User: The target is a transcriptional regulator of the TraR/DksA family, and the site mixes charged side chains with exposed hydrophobic ones. How does a helical minibinder cover the greasy parts while accommodating the charges?

Target sequence: MNDRKAELETLRADLKARLSRFEAHQHREGGALDKDFEEQATQTQNDEVVDSLETETRTELAQIERALERINNGVGDECETCGEAIDPRRLQVLPYTTLCVDCAED

Starting binder: NDEDEEEDEDEDIMEEIISLALELMIHRKARELLTILLKKGSDDDEDYDIIVRMVKEARKASIEQQIKALMELERLLAAVSQ

A model of the two together, with the target as the first chain:
């Protein structure tokens, strides 16, 4: 049974929901309730941290989508570089990986 | 709950941001530890089970639990790097 696929689908939905909430808060000046100057100054300082987090999260989402595509094509447990089987323990910790441990490093 | 709707939402989103950042840090350290164990060829299932548990629990953990998980992962990383 494909517990990994269900786990990836759950993680994808969770990360997308979190990103949607982050984006809504970053753009609330443009379409949300009024804010005062103190909140906008605090929001500006936090924007660099949130932008970095969003970038990392979008990167992880892209990896999840690639892994799901490979699972749907029947090759989800094969390294996309060398074709060797990915260790099941690696797939449990990193369900979104498409690379075996040797290829992921270099 | 008509007196603090927007204030509570802002504090909730900041807590969510911190929690996601900690979650990503846990995943990064778990990946590092896993890589070391796999390259050494360790067959101690308890070590792998601990990593799997920490990664899966981080998604639902409180910030305090996430910090404790990071500290444990650092301790394990130091131990396997000897």
């Amino acid at each position: 049974m494909n517990d990994r696929k269900a786990e990836l689908e759950t993680l994808r939905a969770d990360l997308k929901a979190r990103l949607s909430r982050f984006e809504a808060h970053q753009h609330r000046e443009g379409g949300a309730l009024d804010k005062d100057f103190e909140e906008q100054a605090t929001q500006t300082q936090n924007d660099e941290v949130v932008d970095s987090l969003e970038t990392e999260t979008r990167t992880e989402l892209a990896q999840i989508e690639r892994a799901l595509e490979r699972i749907n094509n029947g090759v989800g447990d094969e390294c996309e570089t060398c074709g060797e089987a990915i260790d099941p323990r690696r797939l449990q910790v990193l369900p979104y990986t498409t690379l075996c441990v040797d290829c992921a490093e270099d | 709950n008509d007196e603090d709707e927007e204030e509570d939402e802002d504090e909730d989103i900041m807590e969510e941001i911190i929690s996601l950042a900690l979650e990503l840090m846990i995943h990064r350290k778990a990946r590092e530890l896993l890589t070391i164990l796999l390259k050494k060829g360790s067959d101690d299932d308890e070590d792998y089970d601990i990593i799997v548990r920490m990664v899966k629990e981080a998604r639902k953990a409180s910030i305090e639990q996430q910090i404790k998980a990071l500290m444990e992962l650092e301790r394990l990383l130091a131990a396997v790097s000897q």

Expert: Burying nonpolar surface is generally favorable, but taking water away from a charge is costly unless a partner replaces it. Here the binder faces the target with its first two helices. All structures and binding changes come from computational prediction, not laboratory measurement. Each trial is compared with the parent sequence, the best design up to that point.

User: What does I13F do in the binder's first helix?

Expert: It is predicted to be neutral. Isoleucine lies against target R21, F22 and H25, and phenylalanine keeps F22 and H25, so either hydrophobic shape seems acceptable. Binder R59 also loses its salt bridge to target E7. The parent sequence stays.

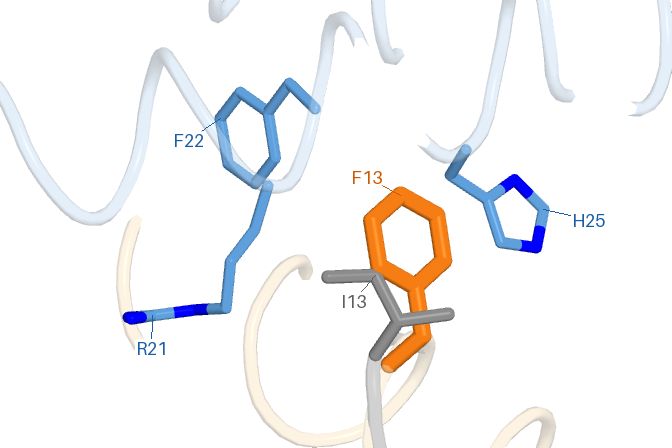
I13F beside target R21, F22 and H25, with the old side chain gray, the new one orange and target residues blue. Throughout, dashed lines are the polar contacts of just the one model drawn; the discussion ignores those that don't recur across predictions.

User: And R31N, further along that helix?

Expert: Predicted affinity is essentially unchanged. Asparagine keeps arginine's contact with target L94 and adds a hydrogen bond to target R90, while binder L34 loses touch with L94. The mutation is not kept.

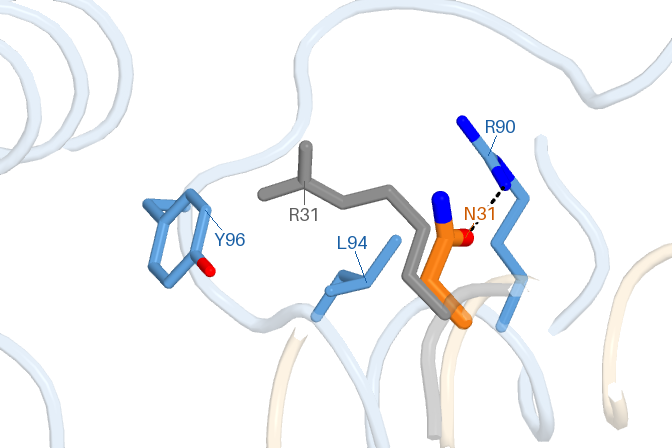
R31N with target R90, L94 and Y96.

User: What about shortening an acid with E16D?

Expert: The predicted effect is neutral, so E16 stays. Aspartate preserves the salt bridge to target R21 and the contact with F22, and also pairs with target R18. An extra ion pair may be worth little where water competes for the charges.

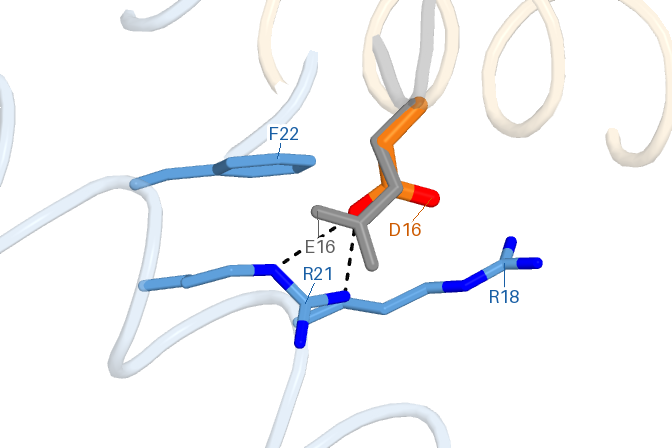
E16D with target R18, R21 and F22.

User: How does Y48Q fare in the second helix?

Expert: It is predicted to weaken binding and is dropped. Tyrosine rests against target R89. Glutamine still touches R89 and hydrogen-bonds to it, but binder L34 and I51 lose target L94 and V93, respectively. The broad aromatic ring may help seat this whole region.

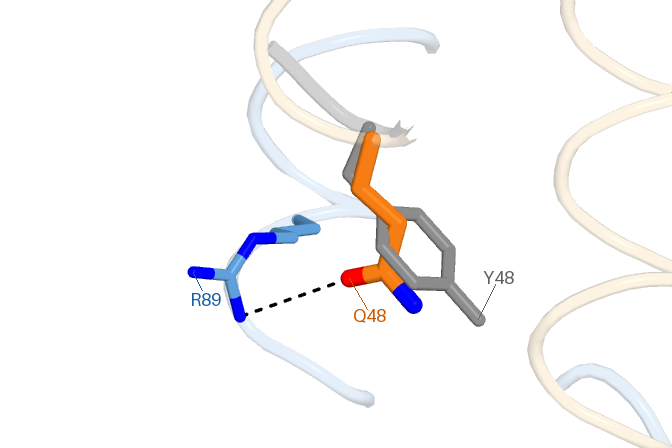
Y48Q with target R89.

User: What happens with E16D+L24W+Y48P?

Expert: Predicted affinity is lower, and the set is discarded. D16 keeps the bridge to target R21. W24 extends leucine's contact with target E56 to L53 and E60, hydrogen-bonding to the latter. P48 still touches target R89, but binder L34 and L38 lose contacts. Proline removes the ring and can disturb a helix, making it a plausible but unisolated cause.

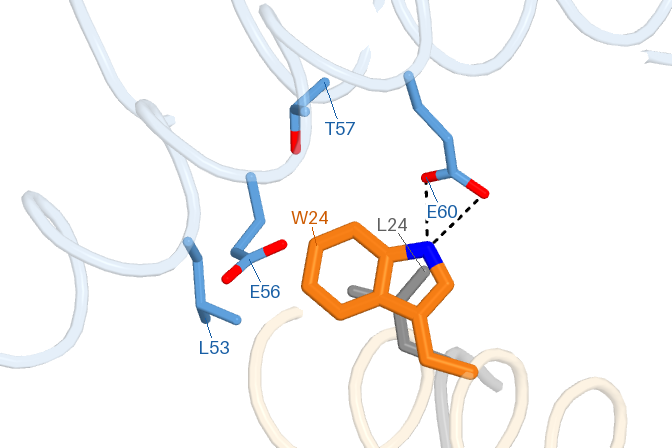
L24W with target L53, E56, T57 and E60.

User: And E9Q, near the binder's N-terminus?

Expert: No real change in binding is predicted. Glutamate has no persistent target contact in this model, whereas glutamine hydrogen-bonds to target R28. That peripheral bond appears to add little, and E9 stays.

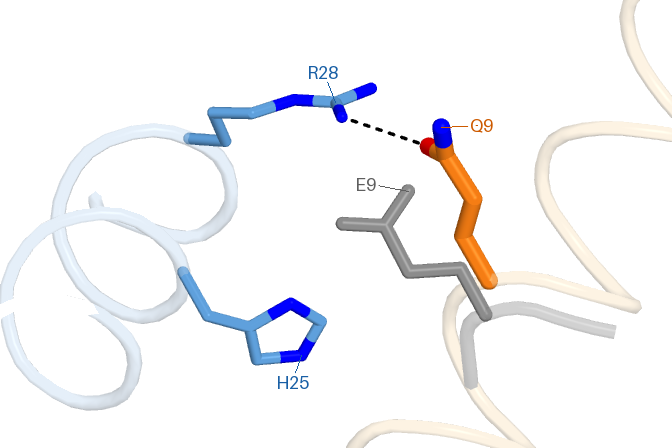
E9Q with target H25 and R28.

User: What about reversing a charge with R31E?

Expert: This is predicted to strengthen binding. Glutamate keeps the contact with target L94 and forms a salt bridge with target R90, so an acid probably complements a spot where arginine brought like charges together. Elsewhere, binder H27 gains a hydrogen bond to target E60 and binder K39 pairs with target D102, while binder I13 loses target R21. R31E enters the parent sequence.

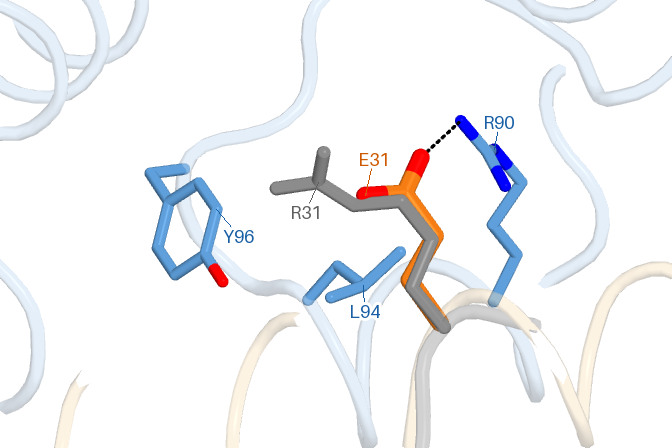
R31E with target R90, L94 and Y96.

User: What does S19W do in the first helix?

Expert: The predicted effect is negative, so serine stays. Both side chains only graze target R18, while binder H27 loses its bond to target E60 and binder L38 loses target V101. The large ring finds no new partner, though the local contacts do not explain those distant losses.

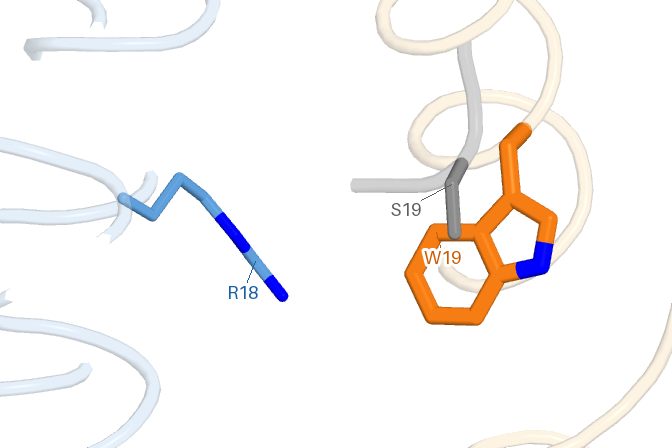
S19W with target R18.

User: And L24F?

Expert: It is predicted to be neutral and is not adopted. Phenylalanine spreads beyond leucine's partner, target E56, to L53, T57 and E60, but the bond from binder H27 to E60 disappears. The gain and loss may cancel.

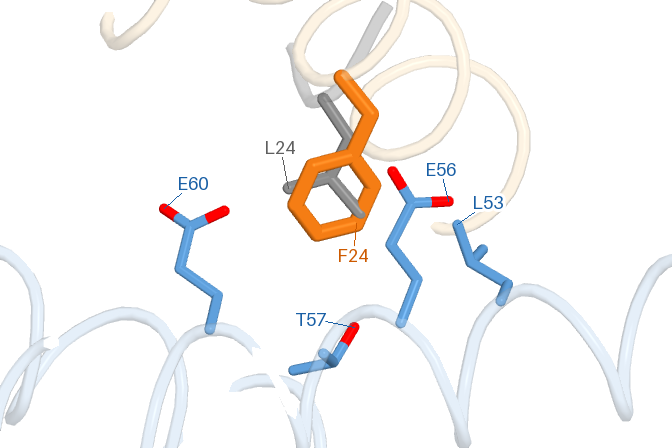
L24F with target L53, E56, T57 and E60.

User: What about R59M in the second helix?

Expert: The mutation is predicted to be deleterious, so R59 remains. Arginine lies against target E7 and forms a salt bridge with it; methionine only brushes target L11 and R18. Binder H27 again loses its bond to target E60. A long cation seems to suit this spot, although the bridge also vanished with I13F at no predicted cost.

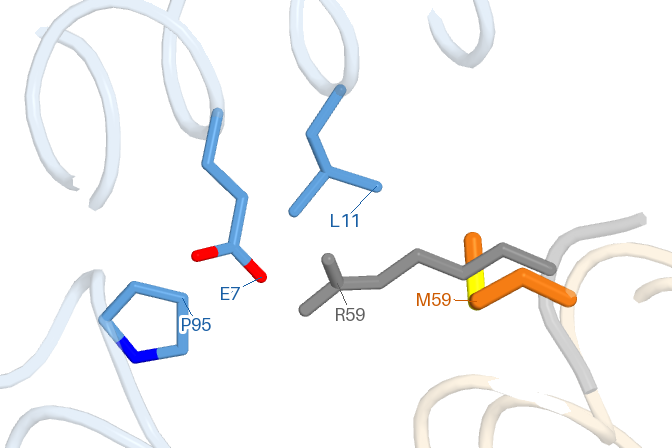
R59M with target E7, L11 and P95.

User: How does E23Q+L34V+K56R fare?

Expert: Predicted affinity is higher, and all three join R31E in the parent sequence. Q23 replaces a salt bridge to target R18 with a hydrogen bond. V34 keeps target V93 but gives up R90 and L94, R56 preserves lysine's bridge to target E7, and binder H27 gains target Y96. E23 sat near target D14 in the starting model, so removing its charge might ease repulsion, but no single mutation can be credited.

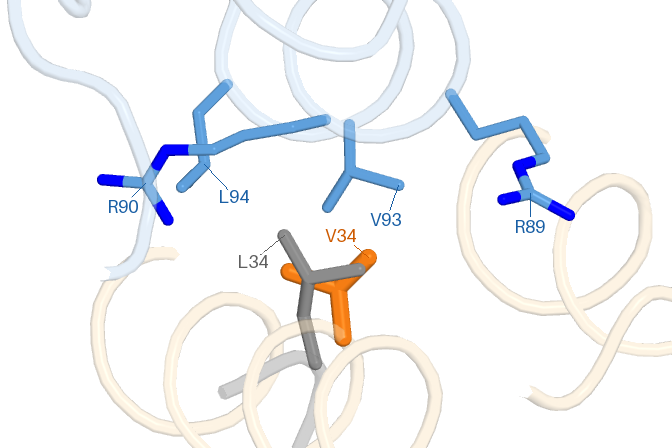
L34V with target R89, R90, V93 and L94.

User: And L20A+T35S+I51L?

Expert: Together they are predicted to weaken binding and are left out. A20 keeps target R18 and L53 but loses F22 and T57. S35 trades target V101 and E105 for a hydrogen bond to R90, L51 retains target V93, and binder H27 loses its bond to target E60. Lost hydrophobic coverage at binder position 20 is a reasonable suspect, though it is not tested alone.

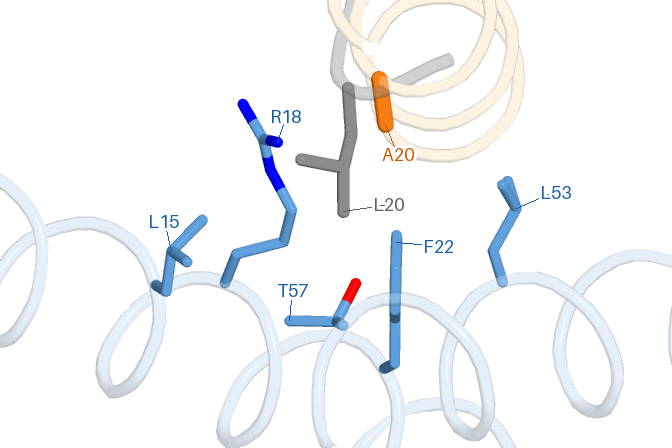
L20A with target L15, R18, F22, L53 and T57.

User: What about E16D+L20Y+Y48D?

Expert: Predicted affinity is much lower, and the parent sequence stands. D16 still pairs with target R21. Y20 loses target F22 while reaching E56 and hydrogen-bonding to T57 and E60, and D48 forms a salt bridge with target R89. Binder H27 loses target E60 and Y96. The new polar bonds may be poor substitutes for leucine's fit and the ring at position 48, but the effects cannot be separated.

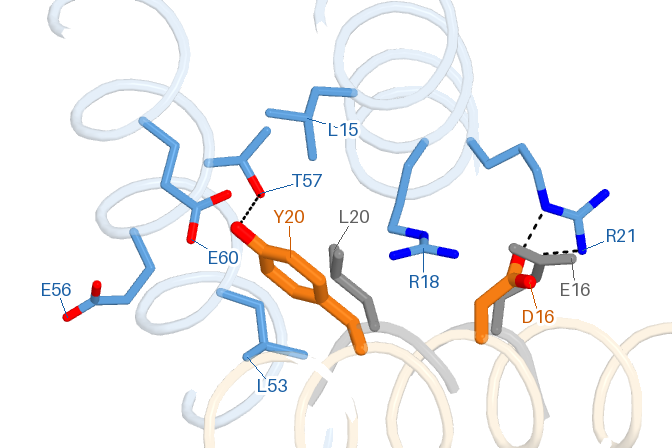
L20Y and E16D with target L15, R18, R21, L53, E56, T57 and E60.

User: What does M14Q do in the first helix?

Expert: Predicted binding stays about level, and M14 is retained. Methionine has no lasting target contact and glutamine only skims target N46, consistent with a position at the margin of the interface.

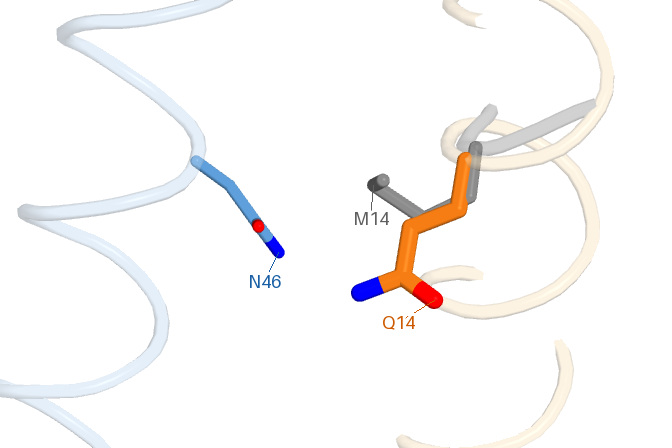
M14Q with target N46.

User: And M54I in the second helix?

Expert: The predicted effect is neutral. Neither side chain consistently reaches the target, so this hydrophobic swap has little to act on. It is not kept.

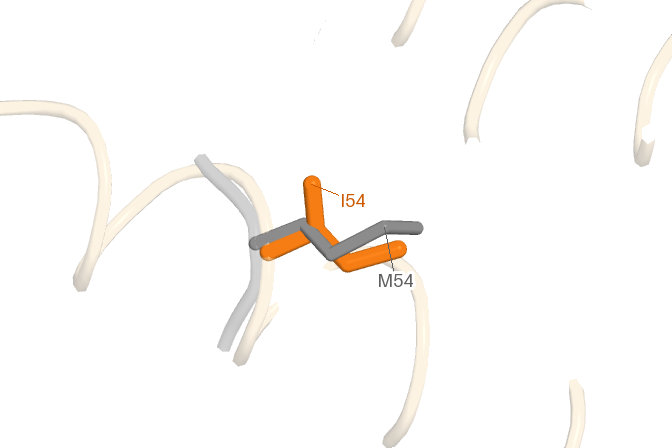
M54I, with no target residue close enough to be drawn.

User: What happens with E31M?

Expert: It is predicted to weaken binding sharply, so E31 stays. Methionine touches target R90, L94 and T97 but cannot form the salt bridge, and binder H27 shifts from target Y96 to L94. Since asparagine also gave no predicted gain over the original arginine, the negative charge appears to be what this position rewards.

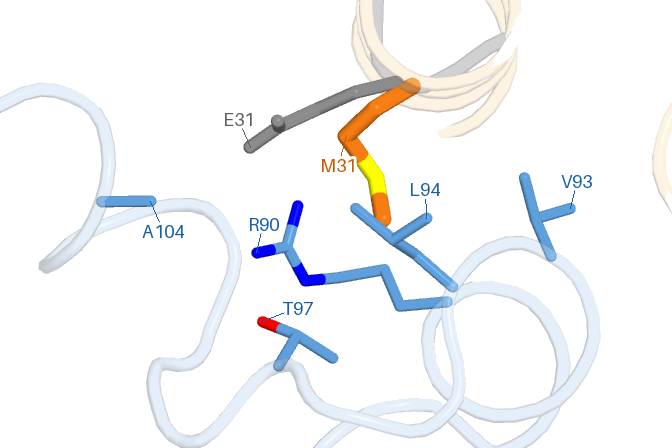
E31M with target R90, V93, L94, T97 and A104.

User: And T35S alone?

Expert: Predicted affinity barely moves, and T35 stays. Serine again exchanges contacts with target V101 and E105 for a hydrogen bond to R90. This suggests the earlier predicted loss with L20A+T35S+I51L came from the other mutations or from their combination.

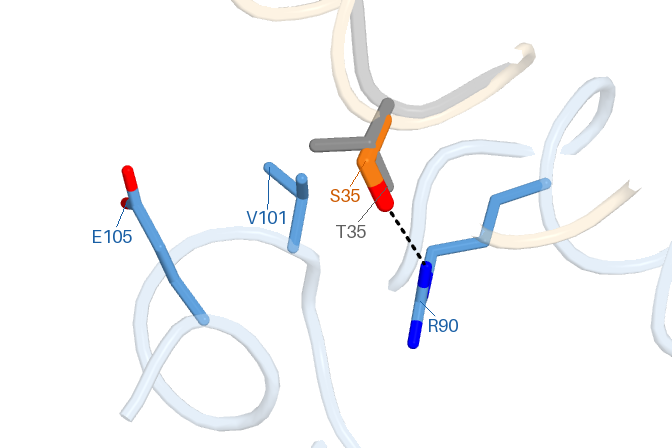
T35S with target R90, V101 and E105.

User: How does E6A+E9D+L24A fare?

Expert: The set is predicted to be deleterious and is dropped. A6 removes an acid near target E39, and D9 keeps the salt bridge that E9 makes with target R28 in this parent sequence. A24 loses target E60 and scarcely reaches E56, while binder I17 loses target F22. Thinner packing plausibly outweighs any relief of repulsion, though the mutations are not separated.

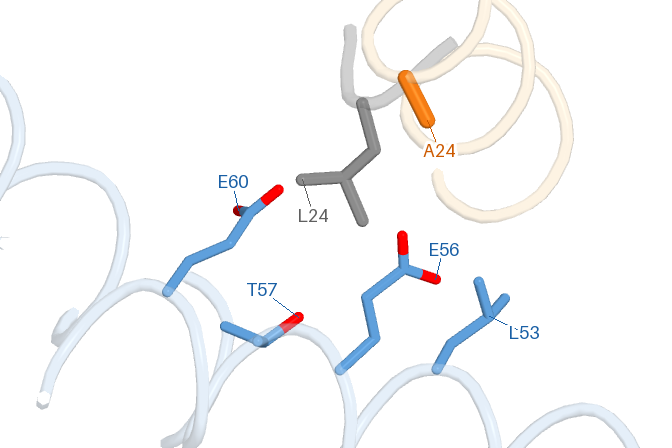
L24A with target L53, E56, T57 and E60.

User: And I13F+H27K+I63V?

Expert: The predicted effect is negative, so none is kept. F13 adds target V50 to F22 and H25, and position 63, in the third helix, stays clear of the target. K27 turns histidine's hydrogen bond with target E60 into a salt bridge and keeps Y96, but loses L11; binder L20 also loses target T57. With I13F neutral in an earlier background, losing the histidine ring is a possible, unproven cause.

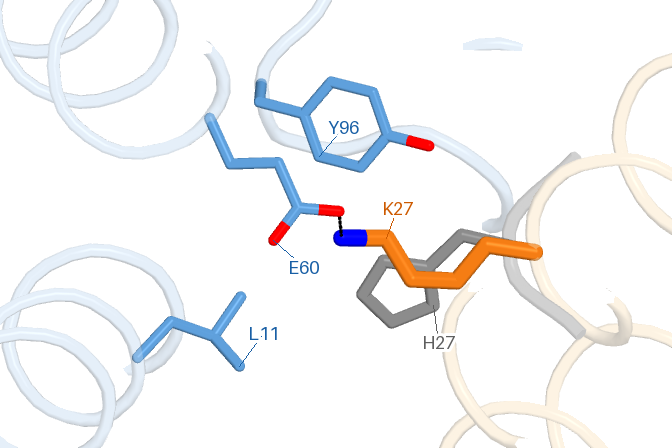
H27K with target L11, E60 and Y96.

User: Which design is best overall?

Expert: The one carrying E23Q+R31E+L34V+K56R. Its predicted affinity is much higher than that of the starting binder, and its interface is modelled with confidence.

Final binder: NDEDEEEDEDEDIMEEIISLALQLMIHRKAEELVTILLKKGSDDDEDYDIIVRMVREARKASIEQQIKALMELERLLAAVSQ

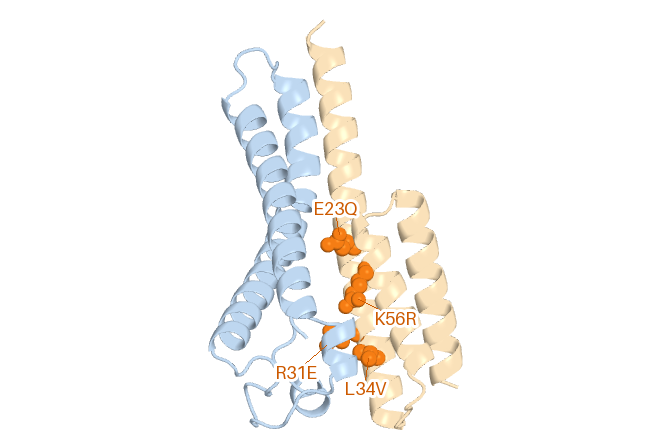
The final complex, with the target pale blue, the binder pale orange and side chains that differ from the start as orange spheres.

User: So what does this target want from a binder?

Expert: The predictions most clearly favor an acid at binder position 31, facing target R90. They also favor tyrosine at 48 against target R89 and arginine at 59 near target E7. Q23, V34 and R56 are supported only as a group.

Between the charges, binder I13, I17 and L20 cover the target surface around F22 and L53, while V34, I51 and V52 gather on target V93. Evidence from combined mutations points toward leucine at 20, a side chain larger than alanine at 24, and histidine at 27 among target L11, E60 and Y96. Binder positions 9, 13, 14, 16, 35 and 54 tolerate the substitutions tried singly.

The predictions argue against methionine or arginine at 31, tryptophan at 19, and giving up the ring at 48 or the cation at 59. Extra hydrogen bonds and salt bridges often bring no predicted gain, especially when they come at the expense of existing packing.